Q: Two sequences to begin with. The target is a bacterial DUF1788 domain-containing protein: MSKIDLLLQNYHKHVRTPWQTDAAAMQRVWFCIYDPHDELNLRTKLEEFELATLQSSKKWTQYDLTDSFAEWLSGHKYAEQYFKNPSLLNTILADYKSYLVNIISQQIKESQADGNTVLALYGVGSLFGFLKVKELVEKVAPLVPGRLVVFFPGTHENNTYRLLDGYDGWGYLAVPITSEKEL
The starting binder is a 93-residue minibinder: EIEEILKSIREEIVKEAKKFKKNKRKVIKLGLKLILEDIWDILIEYSKHKTPEEPPITRDEFKELREEGMKEFFDVIPDILKEIPPEEFEEEE

Modelled complex:
Amino acid sequence: MSKIDLLLQNYHKHVRTPWQTDAAAMQRVWFCIYDPHDELNLRTKLEEFELATLQSSKKWTQYDLTDSFAEWLSGHKYAEQYFKNPSLLNTILADYKSYLVNIISQQIKESQADGNTVLALYGVGSLFGFLKVKELVEKVAPLVPGRLVVFFPGTHENNTYRLLDGYDGWGYLAVPITSEKEL
Amino acid sequence: EIEEILKSIREEIVKEAKKFKKNKRKVIKLGLKLILEDIWDILIEYSKHKTPEEPPITRDEFKELREEGMKEFFDVIPDILKEIPPEEFEEEE
Repeated sequence: MSKIDLLLQNYHKHVRTPWQTDAAAMQRVWFCIYDPHDELNLRTKLEEFELATLQSSKKWTQYDLTDSFAEWLSGHKYAEQYFKNPSLLNTILADYKSYLVNIISQQIKESQADGNTVLALYGVGSLFGFLKVKELVEKVAPLVPGRLVVFFPGTHENNTYRLLDGYDGWGYLAVPITSEKEL
Repeated sequence: EIEEILKSIREEIVKEAKKFKKNKRKVIKLGLKLILEDIWDILIEYSKHKTPEEPPITRDEFKELREEGMKEFFDVIPDILKEIPPEEFEEEE
């Protein structure tokens, strides 16, 4: 049984458990934590996560963040200036964050996501070095009426989330779902 | 290391551009996607083969690698565009 199969089992157990209706936005965030080396296996099995969600009488919508930086920057009015001096990107990363929040908000609206809908975000490794996942989640979570599921390539230890060997610094509010055997 | 990545990316972009009429924005978008994917894959392979005694790549080191790759990719854009026949360019919307 692969690590992703164990993750799927634990995800299924969690999504079928009745959802607390009065939870704060950040308490409605779930991190599915997986080994970055399993990225391809995770991507091929996303349909099984969707199926498990539907089998639990919940709805599913998803957004792939993988190419979001390339899409944003290639359309930027001053893209060539930032290519010539990439350190200047730091001055406009707030605009990138706003772009992501807007696109994810559009996905929520277009999918008609409600209080029984999972919004799954994946491809968050592409944010590494530009934005912390924490910064995006803090802006997106209030917009998600049901549950926000973030597929996180990294580890969870000491109540913090680490992307690869880099530290993302996020703590207690999200629910970790791992590939470890449960009870 | 970066140079070998850029050579592979240049070849891929020229190959993909011939499949559809490309403009400068589409070339930039494709190149960004490829360079970021390749740099991420390098990080994954390093992490896969790293021993516990070896230091992790820090967030700042990875950011610098991506910035360097982006800058070097930009320097080759004019040469890439010369390899694509002008009559196949599409006007950017």
Where on the target does the binder sit?

A: On a largely greasy surface. Target helix residues F69, A70, L73, F83, P86 and L89 form much of it, and F128, F130 and L164 extend it. Acidic D67, E71 and E80 lie along one side, with P36 and H37 at an edge. The binder uses its second and third helices: L32 packs on A70, L73 and F83, W40 on F128 and L164, and K24, K29 and K33 pair with E80, E71 and D67. These structures, and every gain or loss in binding discussed here, are computed predictions that no experiment has confirmed.

Q: How is binding affected by R66->H with P78->Y, both on helix 3?

A: Positively, by prediction, so both replacements join the baseline. R66 hydrogen-bonds to the backbone of the target's S126 and F128 and packs on F130. H66 keeps only the F128 bond but lies against F128, G129 and F130. P78 has no steady contact, whereas Y78 packs on F83 and K84. The added aromatic contact probably helps, though the binder also shifts and the two effects can't be separated.

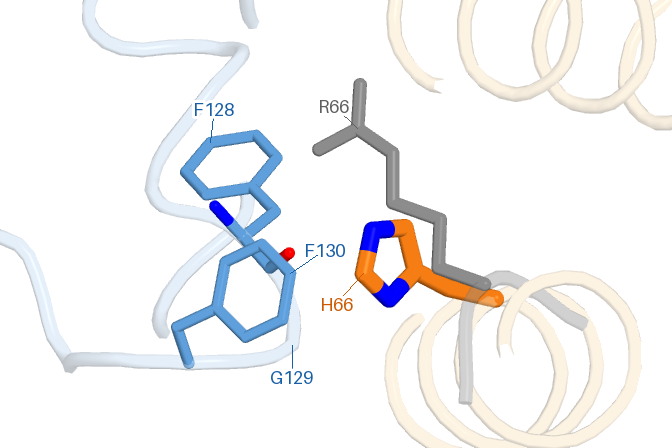
R66->H beside target residues F128, G129 and F130, with the old side chain in gray, the new one in orange and the target in blue. The close-ups each come from a single predicted structure, whose polar contacts are dashed; some don't hold up in repeat predictions, and the text doesn't count them.

Q: Should I prioritize E45->D, R59->L and F74->K together when choosing which binders to make?

A: No, deprioritize the trio; predicted binding falls drastically, and the baseline stays. The model finds no dependable placement for this variant, so there are no new contacts to read. In the baseline, E45 touches nothing steadily, R59 packs on G166, and F74 sits among Y82, F83, P86 and L89. Putting a charged lysine among those greasy residues is a likely contributor, but the trio can't be untangled.

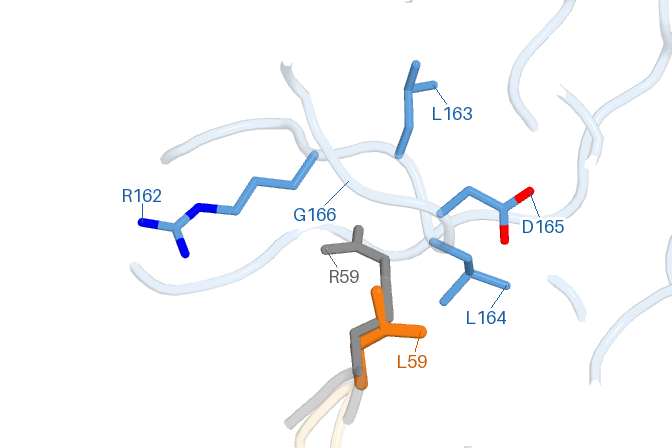
R59->L, shown with target residues R162, L163, L164, D165 and G166.

Q: True or false: the variant with L32->Y on helix 2 and I57->Y in the loop would outperform the baseline in binding the target.

A: False; it is predicted to underperform by a wide margin, so neither replacement is kept. Again the modelled complex has no trustworthy arrangement. L32 packs on A70, L73 and F83, while I57 has no steady partner. Tyrosine may be too bulky or too polar for the space L32 fills, but I57->Y changes alongside it.

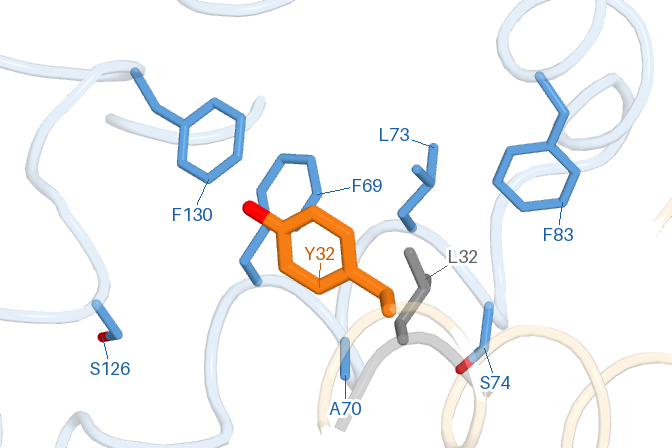
L32->Y, shown with target residues F69, A70, L73, S74, F83, S126 and F130.

Q: Any binding penalty from K33->I plus R59->Y?

A: None, and no bonus either: predicted binding is about level, and the baseline stands. K33 has a salt bridge with D67; I33 loses it but touches A70 as well as D67. Y59 trades R59's contact with G166 for one with K132. The new greasy contact with A70 perhaps offsets the lost charge pair.

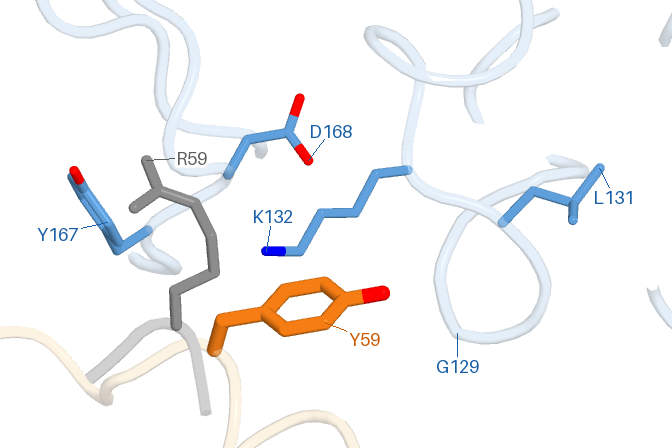
R59->Y, shown with target residues G129, L131, K132, Y167 and D168.

Q: How is binding affected by I57->F and F62->W?

A: It isn't, really; the prediction is close to a tie, and the baseline is unchanged. F62 only grazes F128, while W62 packs on F128, L164 and D165. F57 makes marginal contact with D165, where I57 had nothing steady. Meanwhile R59 loses G166, which may cancel part of the gain.

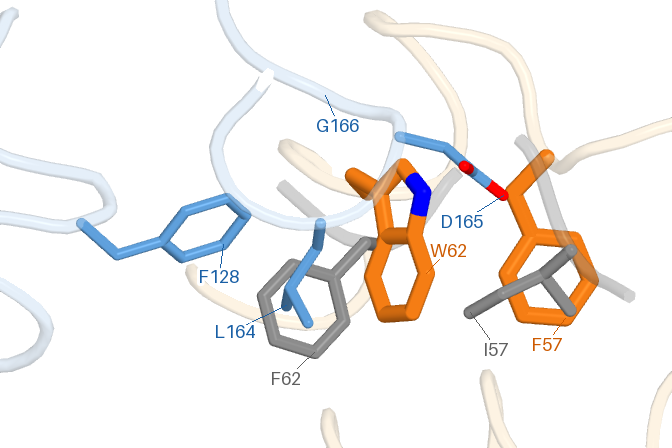
F62->W and I57->F, shown with target residues F128, L164, D165 and G166.

Q: Should I prioritize R25->H, L32->M and L81->F as a set?

A: No, deprioritize it; binding is predicted to fall sharply, and none of the three is adopted. The baseline has R25 on S74 and G75, L32 on A70, L73 and F83, and L81 on E80 and F83. The variant has no reliable modelled pose. Methionine and phenylalanine are still greasy, so the contacts offer no clear reason, and the blame can't be assigned.

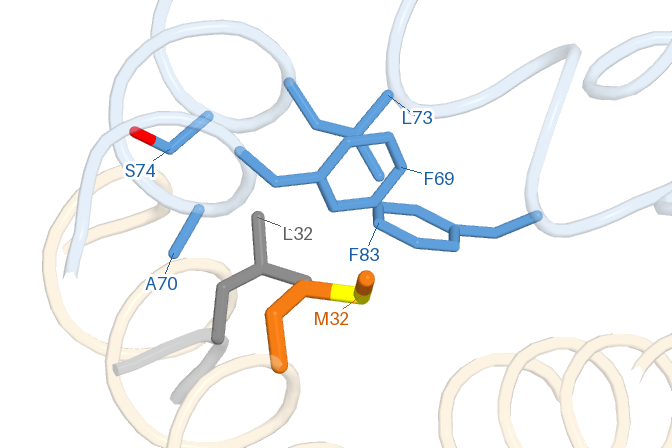
L32->M, shown with target residues F69, A70, L73, S74 and F83.

Q: True or false: F74->Y with L81->E would outperform the baseline.

A: False; it is predicted to underperform, and the baseline holds. F74 packs on Y82, F83, P86 and L89, but Y74 reaches only F83 and K84. L81 packs on E80 and F83, whereas E81 brings a negative charge close to the target's own E80. That repulsion is a plausible cause, though the binder also shifts and H66 loses its bond to the F128 backbone.

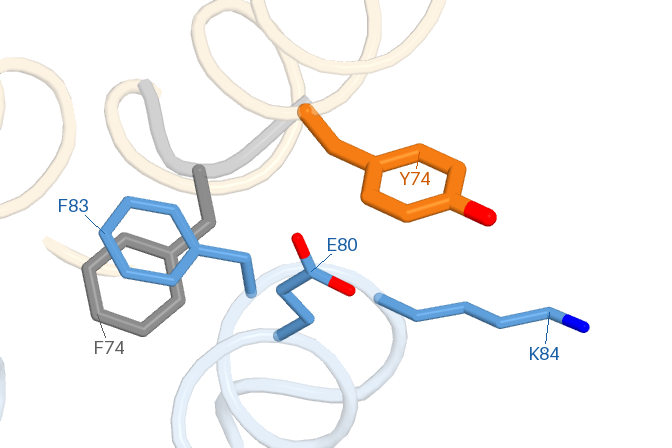
F74->Y, shown with target residues E80, F83 and K84.

Q: Any binding penalty from H66->Q and F74->L?

A: Yes, a predicted penalty, so the baseline keeps H66 and F74. Q66 retains the hydrogen bond to the F128 backbone but gives up packing on F128, G129 and F130. L74 touches F83 and K84, losing Y82, P86 and L89. Reduced greasy contact is a reasonable explanation, with the share of each replacement unknown.

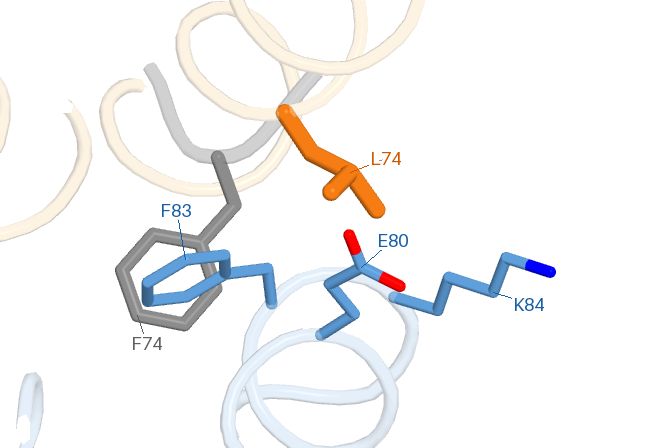
F74->L, shown with target residues E80, F83 and K84.

Q: How is binding affected by R59->Y combined with H66->Q?

A: Hardly at all, according to the prediction, and the baseline remains. Y59 packs on G129 and K132 instead of G166. Q66 again bonds to the F128 backbone, and here it also packs on G129 and F130. Keeping most of H66's contacts may be why little changes, even though Y78 loses F83.

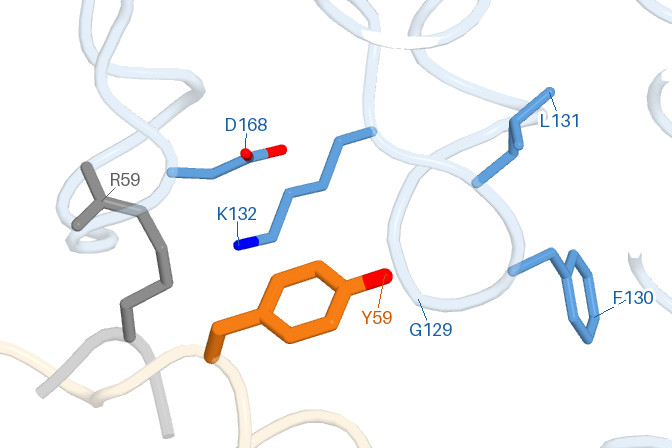
R59->Y, shown with target residues G129, F130, L131, K132 and D168.

Q: Should I prioritize K33->N with L36->F, both on helix 2?

A: No, deprioritize the pair; predicted binding drops heavily, and the baseline is retained. K33 pairs with D67, and L36 packs on F69 and F130. The model can't place the variant convincingly. Losing the lysine's charge is unlikely to be the whole story, because K33->I loses it too and its variant stays level. The larger phenylalanine may fit poorly, but that is only an inference.

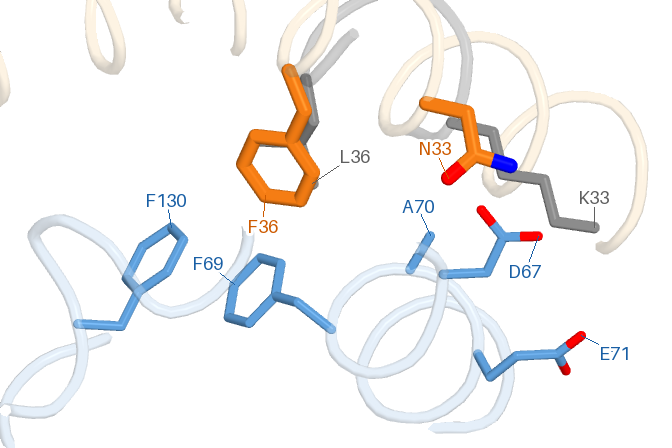
L36->F and K33->N, shown with target residues D67, F69, A70, E71 and F130.

Q: True or false: the variant with K48->R and L81->S would outperform the baseline.

A: False; it is predicted to do far worse, and the baseline carries on. K48 packs on and hydrogen-bonds to H37, while L81 packs on E80 and F83. No dependable pose emerges for the variant. Arginine preserves the positive charge, so the small, polar serine replacing a greasy leucine is the likelier problem, though the pair doesn't prove it.

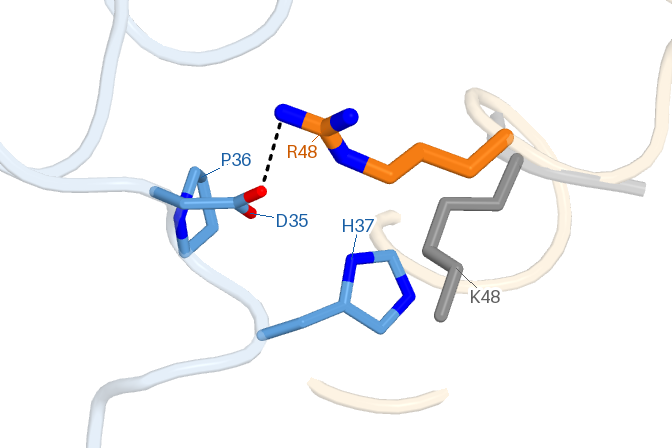
K48->R, shown with target residues D35, P36 and H37.

Q: Any binding penalty from I44->V and F62->Y?

A: None; the pair is a predicted bonus, and both replacements enter the baseline. V44 keeps I44's contact with P36 and adds H37. Y62 packs on F128, L164 and D165, where F62 barely reached F128. Those contacts may help, but W62 made the same ones without a predicted gain, so they don't fully explain the result.

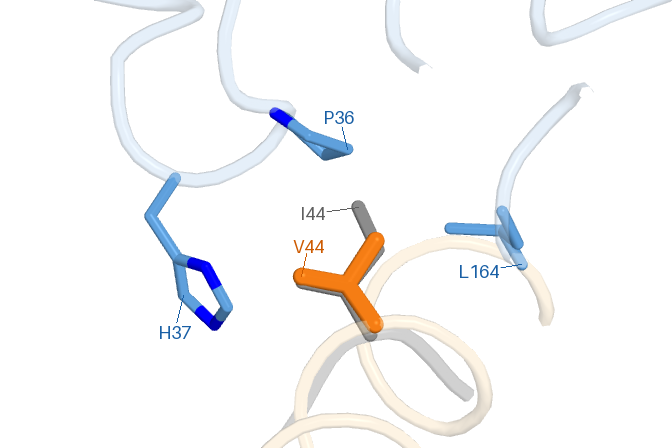
I44->V, shown with target residues P36, H37 and L164.

Q: How is binding affected by R25->F, L36->A and L81->A?

A: Negatively, and by a large predicted margin; the baseline keeps all three original residues. R25 packs on S74 and G75, L36 on F69 and F130, and L81 on E80 and F83. The variant lacks a believable modelled pose. Two leucines shrinking to alanine probably costs greasy contact, but R25->F can't be ruled out as a cause.

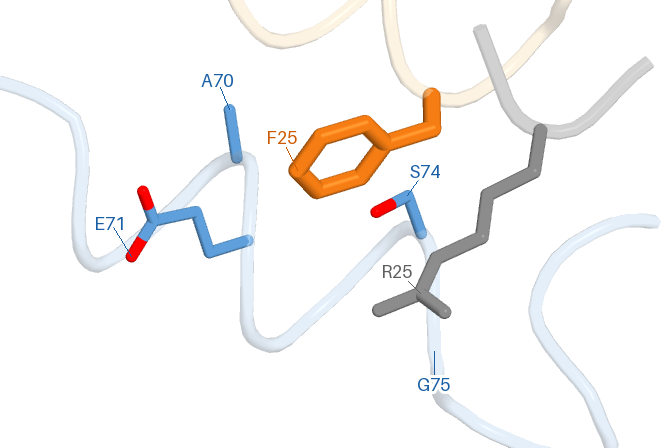
R25->F, shown with target residues A70, E71, S74 and G75.

Q: Should I prioritize I28->M, K29->L and L36->Q, all on helix 2?

A: Yes, prioritize the set; binding is predicted to rise, and the baseline takes on all three. M28 keeps S74 and F83 and adds A79. L29 still packs on A70 and E71 but loses K29's salt bridge with E71. Q36 keeps F69, gives up F130 and hydrogen-bonds to the S126 backbone. The new contacts may outweigh the lost salt bridge, with no way to rank the three.

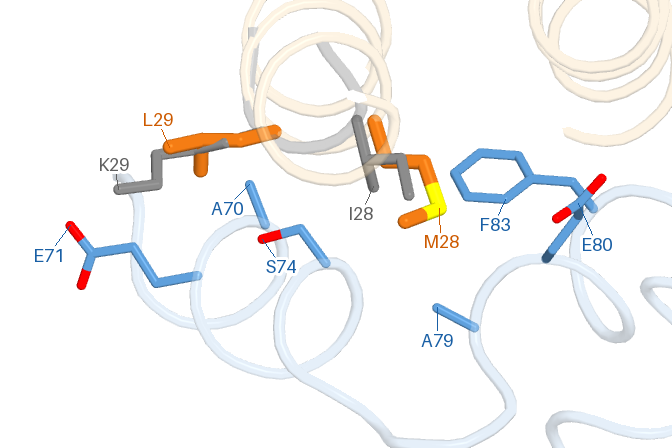
I28->M and K29->L, shown with target residues A70, E71, S74, A79, E80 and F83.

Q: True or false: E45->D with D75->Q would outperform the baseline.

A: False; the two are predicted to tie, so the baseline is left alone. Residue 45 barely meets H37 before and after, and residue 75 is just as marginal against F83. With so little contact at either position, a small effect is unsurprising.

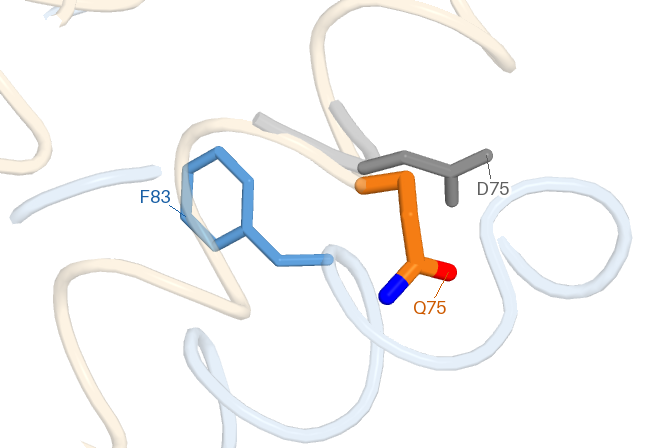
D75->Q, shown with target residue F83.

Q: Any binding penalty from K63->L and F74->L on helix 3?

A: None; it's a predicted bonus, and both replacements are carried forward. K63 has no steady contact, while L63 packs on F128, a natural match between greasy side chains. L74 narrows F74's contacts from L73, Y82, F83, P86 and L89 to F83 and P86. The gain at 63 may outweigh that loss. F74->L sat in a weaker variant beside H66->Q, so its own effect stays unclear.

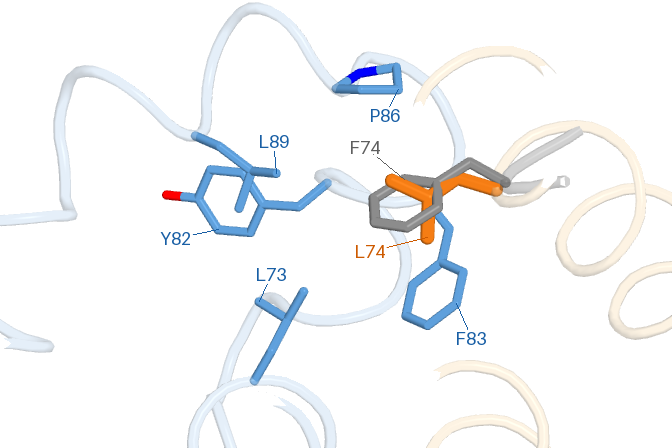
F74->L, shown with target residues L73, Y82, F83, P86 and L89.

Q: Which design is best overall, then?

A: The one carrying that last pair, predicted to bind far better than the starting design: EIEEILKSIREEIVKEAKKFKKNKRKVMLLGLKLIQEDIWDILVEYSKHKTPEEPPITRDEYLELHEEGMKEFLDVIYDILKEIPPEEFEEEE
It combines I28->M, K29->L, L36->Q, I44->V, F62->Y, K63->L, R66->H, F74->L and P78->Y.

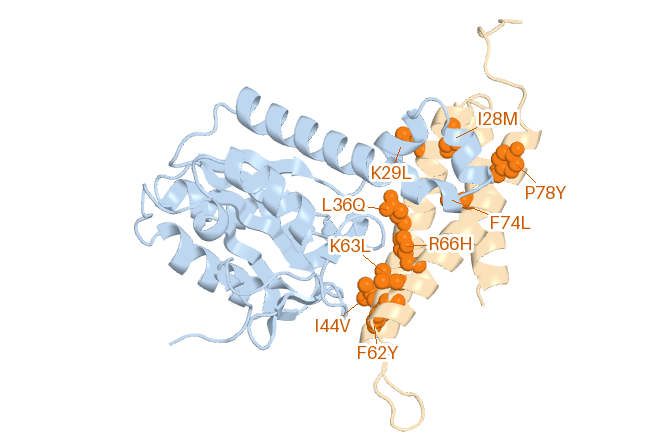
The whole final complex, with the target in pale blue, the binder in pale orange and the side chains that differ from the start as orange spheres.

Q: What does this target want from a binder?

A: The predictions favor a greasy core on two helices. W40 and L43 pack around F128 and L164, and L32 fills the space by A70, L73 and F83. L32 and L81 are best left as leucine: every variant changing either one is predicted to lose, though always with other replacements alongside. Changes at R25 share that record and that doubt.

Around F128, the predictions favor Y62, L63 and H66, with H66 also bonding to the F128 backbone; glutamine at 66 gives mixed results. Near F83, Y78 looks useful. Position 74 suits a greasy residue, but leucine's value depends on its company, and the lysine and tyrosine variants both fall.

Charge matters selectively. K24 faces E80 and K33 faces D67, yet K33->I costs nothing overall in its pair, and K29->L belongs to a winning set. A negative charge near E80 is best avoided. At 36, glutamine is favored in its set, while the variants with phenylalanine or alanine fail. Residue 59 tolerates tyrosine, and positions 45 and 75 offer little to gain.